Antibody variants against an MmcQ-like protein

The target is an MmcQ-like protein from Pseudomonadota: MNKHTVTEYLLKKPYTSVSQPFGEGVDVFKVKDKMFATFSLGSGKEKGTNGKMAGHYCINLKCEPNEALALRDIFDAVIPGYHMNKKLWNTVILDGSMPQGEIERMIDNSYLLVVSKMTKKDREIISIQL

We start from this antibody Fv, with each chain numbered sequentially: VH: QVQLQQSGPRLVRPSQTLSLTCAISGDSITTRAAIWNWIRQSPSRGLEWLGYTLYTKRWYNDYAVSVKSRITVNPDTSRNQFTLQLNSVTPEDTALYYCARRTLTTSFAYWGQGTLVTVSS VL: QSALTQPASVSGSPGQSITISCTGTSSDIRFPYFLSWYQQHPDKAPKVLLYYGDKRASGVSSRFSGSKSGNTASLTISGLQAEDQADYHCSSDENNFNSVFGGGTKLTVL

Co-folded model of the target and the binder:
Amino acid sequence: MNKHTVTEYLLKKPYTSVSQPFGEGVDVFKVKDKMFATFSLGSGKEKGTNGKMAGHYCINLKCEPNEALALRDIFDAVIPGYHMNKKLWNTVILDGSMPQGEIERMIDNSYLLVVSKMTKKDREIISIQL
Amino acid sequence: QVQLQQSGPRLVRPSQTLSLTCAISGDSITTRAAIWNWIRQSPSRGLEWLGYTLYTKRWYNDYAVSVKSRITVNPDTSRNQFTLQLNSVTPEDTALYYCARRTLTTSFAYWGQGTLVTVSS
Amino acid sequence: QSALTQPASVSGSPGQSITISCTGTSSDIRFPYFLSWYQQHPDKAPKVLLYYGDKRASGVSSRFSGSKSGNTASLTISGLQAEDQADYHCSSDENNFNSVFGGGTKLTVL
Repeated sequence: MNKHTVTEYLLKKPYTSVSQPFGEGVDVFKVKDKMFATFSLGSGKEKGTNGKMAGHYCINLKCEPNEALALRDIFDAVIPGYHMNKKLWNTVILDGSMPQGEIERMIDNSYLLVVSKMTKKDREIISIQL
Repeated sequence: QVQLQQSGPRLVRPSQTLSLTCAISGDSITTRAAIWNWIRQSPSRGLEWLGYTLYTKRWYNDYAVSVKSRITVNPDTSRNQFTLQLNSVTPEDTALYYCARRTLTTSFAYWGQGTLVTVSS
Repeated sequence: QSALTQPASVSGSPGQSITISCTGTSSDIRFPYFLSWYQQHPDKAPKVLLYYGDKRASGVSSRFSGSKSGNTASLTISGLQAEDQADYHCSSDENNFNSVFGGGTKLTVL
């Protein structure tokens, strides 16, 4: 997957918006007003990442804590969330090592996890458009 | 070829522990990203996923909410097998029990032969 | 998601197309991304037909296809054959590698 296909996949999710609240270079994706993804190009200055993000597009995605730990153990391209709560978020590095289906699954899980914590009213509104 | 061979008792009395074993051949229980599951089937509830064990750098487990207080899935790497333990059974636990293997990107492609367990006095 | 709704039974004649639905609850799930379909003949374990909604497992005939609309997914069997008489189950993946199954649909070939 590349920048354009990932962005398209994220924006297809119902009630999804994108903005740059942290400035140029970091896209933040929200369902209604709740963040479910961020998307940026690694500069190489990301502390605590062993240089893994440098030169790659990276996605921050929400994940259940136990699943998040398991995914980091399975995939070298999955690391603790950069500039995010590391218990609840993973960073997925788009270095070409991950199958498209796995990336899409992680995006869908993040979106659905965020929606699942919303009010019954909001969940019902969103489910109509799914 | 991956094959799953089930064993265990077919009759269990209420309040006892149901214990089943799934032996794996043609694969390792520690295969990366392989998820080893128990699923049961009854006429009234259909297929019901129960829980899994998964090895990566350590063992991960999770269970269906409906049985979470009573269930354990235990891997045994020395015998290349995994077990289901379901405590405090009632007649509502009467079902055909399957073990099954999946991965993150595929569905349950490999199933054991099934073990019909009756919970009765 | 604790429940996926399937019709209890469906019937069709040889050569016809039939569709089996799987509906998630409107408040709890949007499952078409992780949906799988299984065929189960009497006294046999389920066999995976489709995963990720519409991707056929290895060796599965192109007569089996999947689609989705809203919170409903569908399995379509075209060119119905006698050996298609079986139970059909949908399943959706959840967080933490958990799964949920539908109640199953009995297909009768008349």

All the structures and binding effects that follow are computed predictions, and none has been measured.

1. Heavy-chain T105→R, compared with the starting antibody, is predicted to enhance affinity for the target. The threonine, in CDR-H3, rests against target E102. Arginine keeps that contact and adds a salt bridge to the same glutamate, while heavy-chain A33 comes to touch target I74. Either the positive charge or the larger side chain could be helping. This variant becomes our working design, the one on which we build.

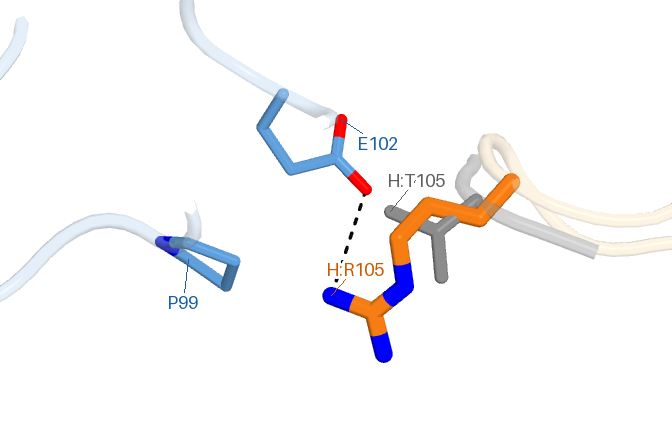
Heavy-chain T105→R near target P99 and E102, with the old side chain in gray, the new one in orange and target residues in blue. The close-ups each come from a single predicted structure, whose polar contacts are dashed; the discussion ignores those that don't recur across predictions.

2. With light-chain N96→S in place, the antibody is expected to underperform the working design. This CDR-L3 asparagine lies against target E64 and makes hydrogen bonds with target E67 that involve the backbone of each residue. Serine still touches E67 and hydrogen-bonds to it, but the backbone bonds and the E64 contact are gone. The geometry of the bonding probably matters more than simply having a polar group here, and we keep asparagine.

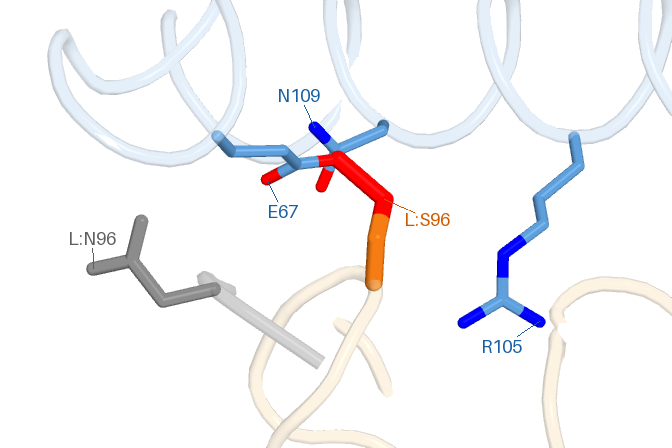
Light-chain N96→S with target E67, R105 and N109, the old binder laid onto the new pose.

3. With light-chain R30→G, predicted binding is weaker than for the working design. From CDR-L1, the arginine hydrogen-bonds to target N109 and leans on target L112. Glycine, having no side chain, makes no lasting contact, and the antibody shifts on the target. Some new contacts form, but neighbouring light-chain I29 loses target S116 and light-chain Y33 loses target L112. The arginine seems to help seat the whole loop, and it stays.

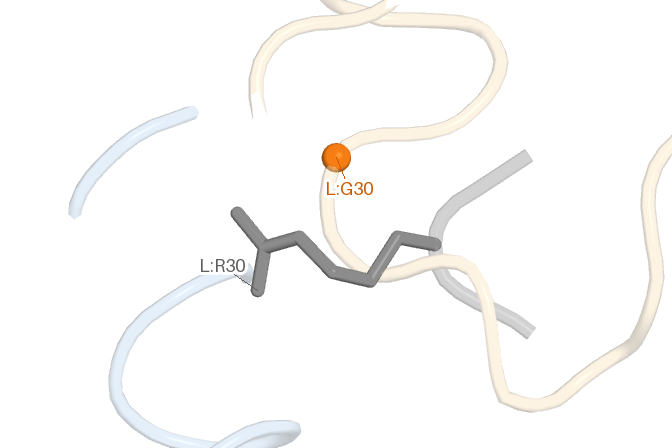
Light-chain R30→G, with the old binder laid onto the new pose and no target residue near enough to draw.

4. Think of light-chain F97→H as a large downgrade to predicted binding. In the working design, this CDR-L3 phenylalanine sits against target E67, A70 and L71, on a helix. With histidine, the complex cannot be modelled reliably, so we have no new contacts to compare. A reasonable inference is that the nonpolar surface of the alanine and leucine is poorly served by a smaller, more polar ring. We keep phenylalanine.

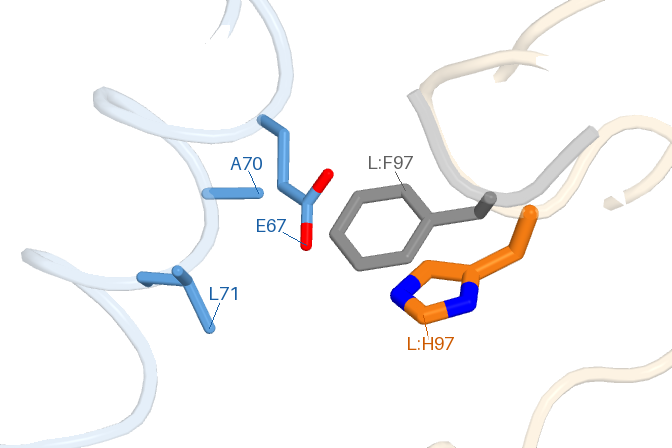
Light-chain F97→H beside target E67, A70 and L71.

5. Applied to the working design, light-chain I29→T is predicted to be neutral for binding. The CDR-L1 isoleucine nestles among target L112, V115, S116, S127 and L130. Threonine holds on to V115, reaches target R123 and hydrogen-bonds to the backbone of L112; elsewhere, the salt bridge from heavy-chain R105 to target E102 drops out. The new hydrogen bond may roughly repay what is lost. With no net gain, isoleucine remains.

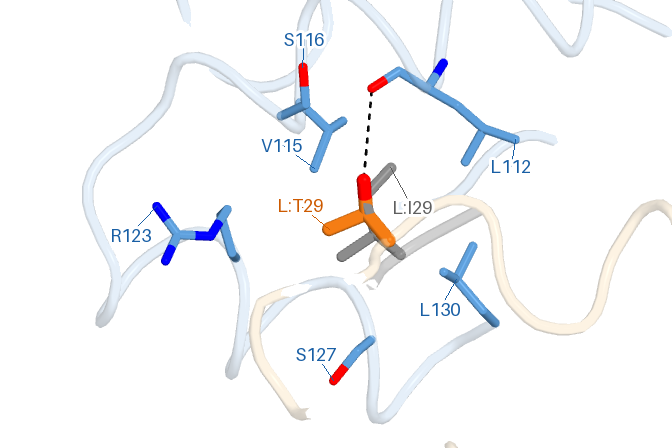
Light-chain I29→T among target L112, V115, S116, R123, S127 and L130.

6. Heavy-chain R58→H, compared with the working design, is predicted to reduce affinity. Arginine at this CDR-H2 position forms a salt bridge with target D73. Histidine, shorter and mostly uncharged at neutral pH, offers the aspartate only a hydrogen bond. A new backbone hydrogen bond from heavy-chain L104 to target R105 apparently does not make up for the missing charge pair, so we retain arginine.

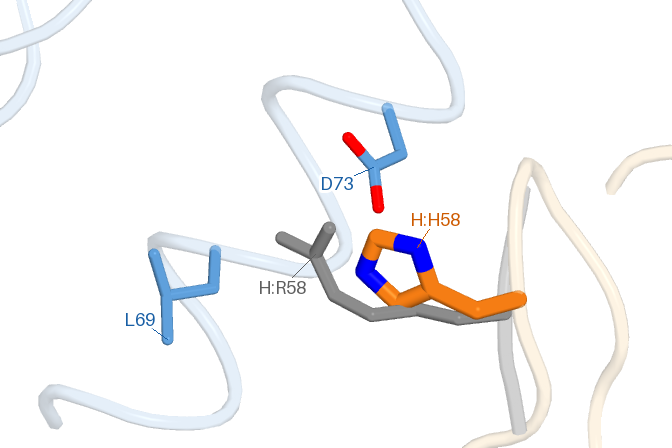
Heavy-chain R58→H next to target L69 and D73.

7. Carrying heavy-chain R105→K, the antibody is predicted to fall short of the working design. The charge is the same, yet where arginine lies against target E102 and forms a salt bridge, lysine only grazes target P99 and E102. Light-chain Y52 picks up a hydrogen bond to E102, but CDR-L1 loses contacts, including the bond from light-chain R30 to target N109. Positive charge alone seems insufficient here, and lysine is set aside.

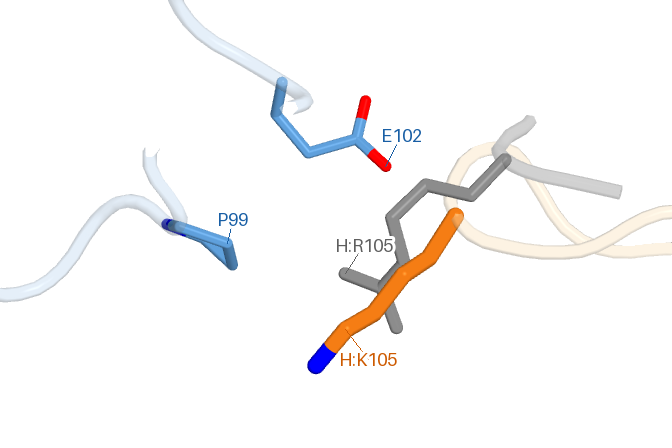
Heavy-chain R105→K near target P99 and E102.

8. With light-chain F34→D in place, computed binding is far weaker than for the working design. The phenylalanine, in CDR-L1, covers target R105, D108, N109 and L112 along one face of a helix. Aspartate exchanges all of that for a salt bridge with target R105. Although some contacts appear elsewhere, light-chain I29 also loses target L112 and V115. The charge pair is probably a poor substitute for broad packing by a ring, particularly with acidic target D108 nearby. Phenylalanine stays.

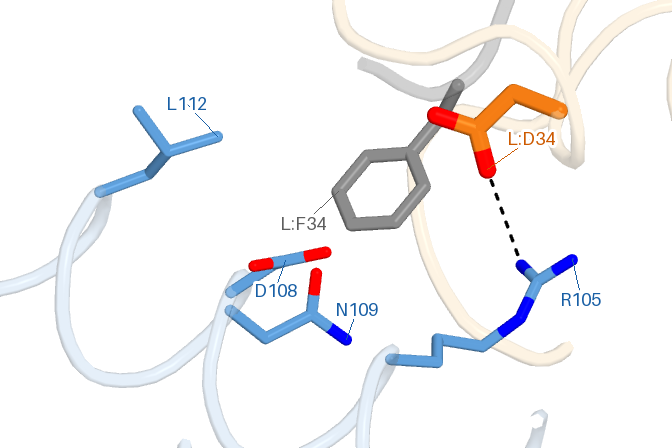
Light-chain F34→D facing target R105, D108, N109 and L112.

9. Heavy-chain R105→Q counts as a predicted downgrade from the working design. Glutamine still touches target E102 but cannot form the salt bridge, and heavy-chain A33 and L104 both lose contact with target I74. It appears to give up what arginine offers without supplying any extra packing in return, and we do not carry it forward.

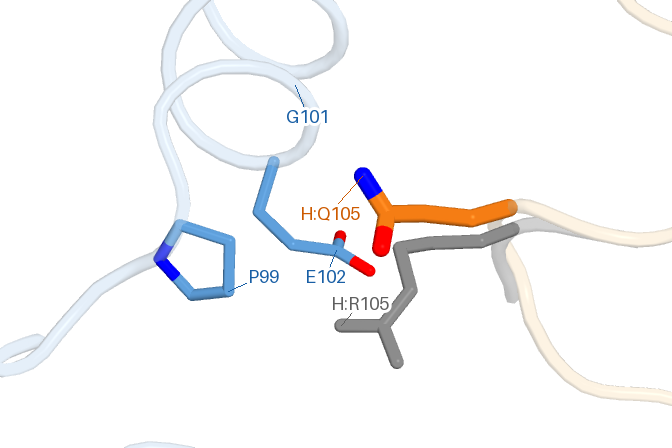
Heavy-chain R105→Q with target P99, G101 and E102.

10. Applied to the working design, heavy-chain R105→L is predicted to benefit binding. The salt bridge to target E102 disappears, but leucine fits against a wider patch, made of target G101, E102 and R105, and heavy-chain L104 now touches E102 as well. Even charged residues have carbon-rich stems that a nonpolar group can cover. Taking threonine, arginine, lysine, glutamine and leucine together, we can infer that this position rewards close engagement with the helix, and that wider packing can outweigh a salt bridge. Leucine enters the working design.

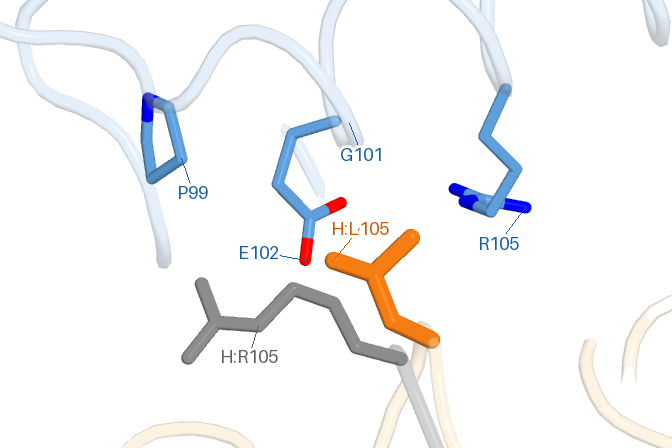
Heavy-chain R105→L with target P99, G101, E102 and R105.

11. Heavy-chain R32→V is predicted to preserve the affinity of this updated working design. The CDR-H1 arginine touches target I74 and hydrogen-bonds to the backbone of target D73 and I74. Valine keeps only the packing against I74. This suggests that those hydrogen bonds bring little net benefit, perhaps because water can satisfy the same groups. The working design is unchanged.

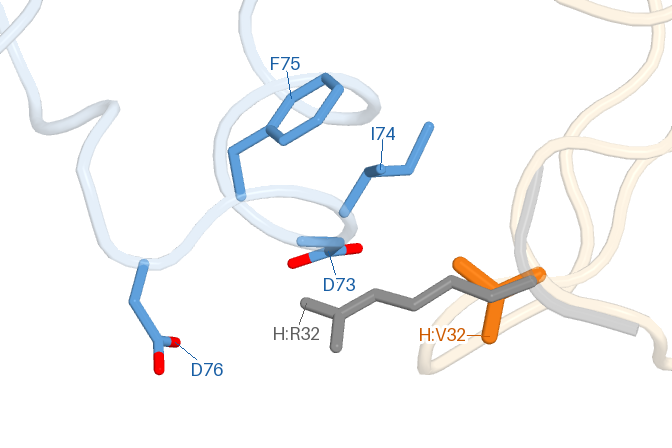
Heavy-chain R32→V alongside target D73, I74, F75 and D76.

12. With heavy-chain R32→Y in place, the antibody is expected to do worse than the working design. Like arginine, tyrosine touches target I74 and bonds to its backbone. It lacks the bond to target D73, but so does valine, so the local contacts do not explain the drop. The bulky ring may act indirectly: heavy-chain L104 loses target E102, heavy-chain L105 loses target R105, and heavy-chain R102 ends up near that same positively charged target arginine. A new salt bridge from light-chain D93 to target R105 seems not to compensate. We keep heavy-chain R32.

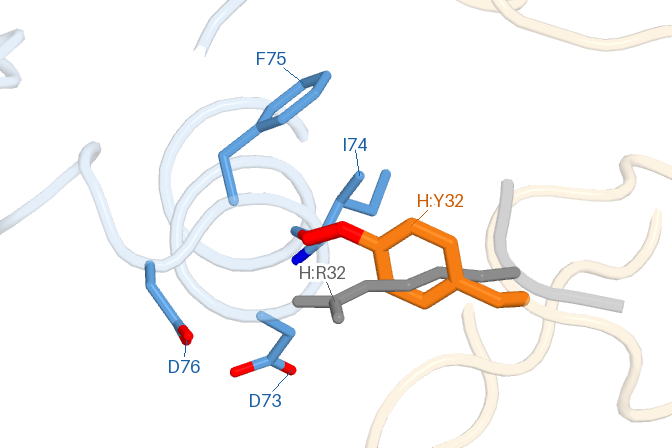
Heavy-chain R32→Y alongside target D73, I74, F75 and D76.

13. With light-chain Y33→I, modelled binding is stronger than for the working design. Tyrosine at this CDR-L1 position touches target D108, L112 and L130, whereas isoleucine lies along target E104, R105 and D108. Its neighbours adjust too, with light-chain I29 reaching target I126 and light-chain F31 meeting target K13 and P14. Against that, some CDR-H3 packing is lost, as is the bond from light-chain R30 to target N109. The smaller, branched side chain may let the loop settle better, though no single contact accounts for the gain. We adopt the mutation.

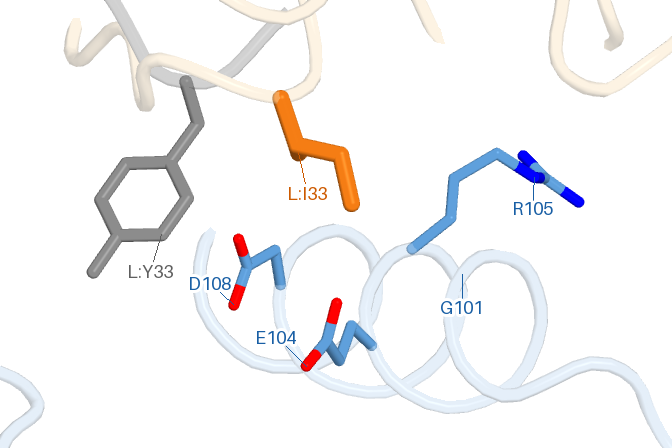
Light-chain Y33→I with target G101, E104, R105 and D108, the old binder laid onto the new pose.

14. Think of light-chain P32→L as a predicted upgrade on the working design. The proline, also in CDR-L1, has no consistent contact with the target, while leucine reaches target S127 and L130 at the C-terminus. Light-chain R30 regains its hydrogen bond to target N109, and both it and light-chain I33 now touch target L112. Light-chain F31 lets go of target K13 and P14, and heavy-chain L104 of target I74. Added nonpolar contact is a likely reason for the gain, and lifting proline's backbone constraint may contribute. This mutation is carried forward.

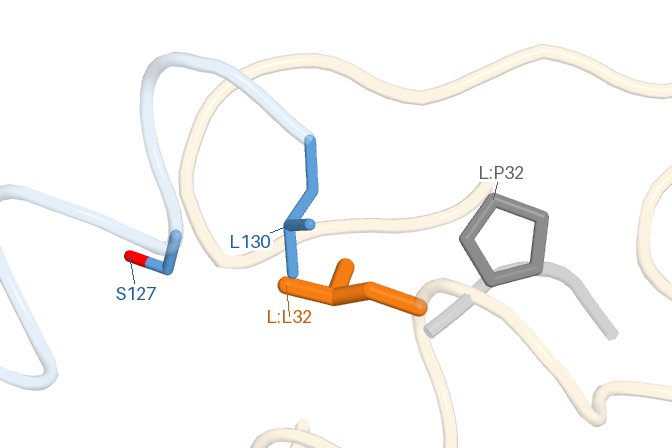
Light-chain P32→L with target S127 and L130, the old binder laid onto the new pose.

15. Applied to the working design, light-chain N95→I is predicted to make little difference to binding. The CDR-L3 asparagine rests on target E64, in a loop, and isoleucine does the same. The more hydrophobic side chain seems to find nothing extra to cover, so we leave asparagine in place.

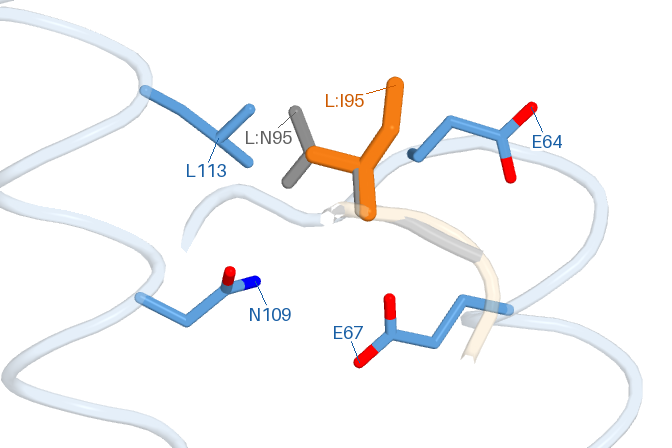
Light-chain N95→I near target E64, E67, N109 and L113.

16. Light-chain N95→S, compared with the working design, is predicted to leave affinity about the same. Serine keeps the asparagine's contact with target E64. Light-chain S26 gains a contact with target E124, and light-chain I29 with target V115, to no clear advantage. Since asparagine, isoleucine and serine fare alike, this position appears tolerant of changes in size and polarity. Asparagine stays.

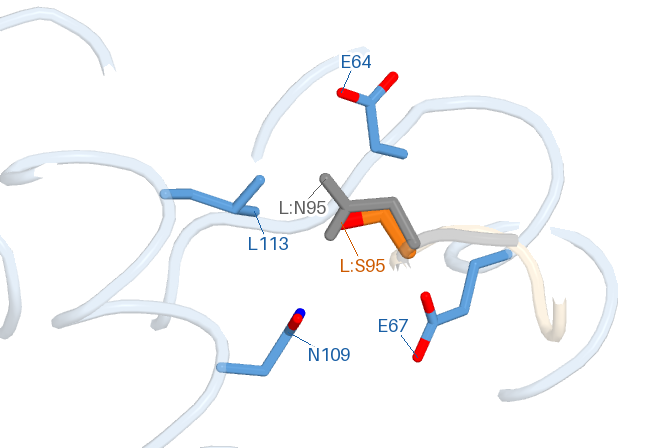
Light-chain N95→S near target E64, E67, N109 and L113.

The best overall is design 14, which is predicted to bind far better than the starting antibody and has a confidently modelled interface. It combines heavy-chain T105→L + light-chain P32→L + light-chain Y33→I, the first reached by way of arginine.

Its sequence is: VH: QVQLQQSGPRLVRPSQTLSLTCAISGDSITTRAAIWNWIRQSPSRGLEWLGYTLYTKRWYNDYAVSVKSRITVNPDTSRNQFTLQLNSVTPEDTALYYCARRTLLTSFAYWGQGTLVTVSS VL: QSALTQPASVSGSPGQSITISCTGTSSDIRFLIFLSWYQQHPDKAPKVLLYYGDKRASGVSSRFSGSKSGNTASLTISGLQAEDQADYHCSSDENNFNSVFGGGTKLTVL

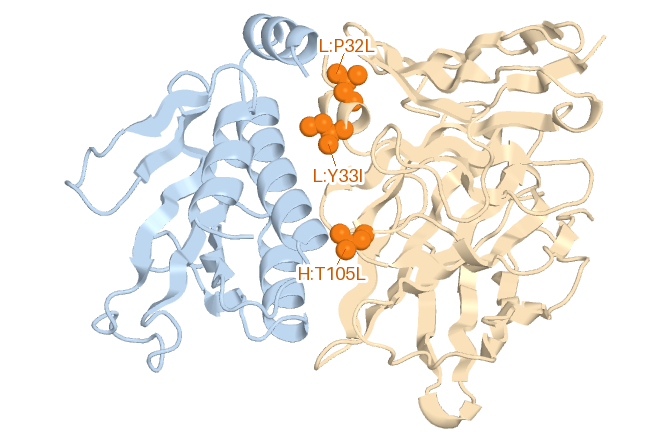
The final complex, with the target in pale blue, the antibody in pale orange and the side chains that differ from the start as orange spheres.

So what does this target want from a binder? Above all, the predictions favor nonpolar side chains laid along its helices, even where those helices carry charges. That means leucine at heavy-chain 105 against target G101, E102 and R105, and phenylalanine at light-chain 97 against target E67 and A70. In CDR-L1, it means light-chain L32 against target S127 and L130, with light-chain I33 and F34 over the surface around target D108 and L112.

Around that packing, the predictions favor specific polar partners: heavy-chain R58 for target D73, light-chain R30 for target N109, and light-chain N96 for target E67. They allow some freedom at light-chain 95, and accept threonine at light-chain 29 and valine at heavy-chain 32. They argue against shortening those polar partners, against tyrosine at heavy-chain 32, and against lysine or glutamine at heavy-chain 105. Most strongly, they argue against trading light-chain F34 or F97 for a polar or charged residue, even when a salt bridge is on offer.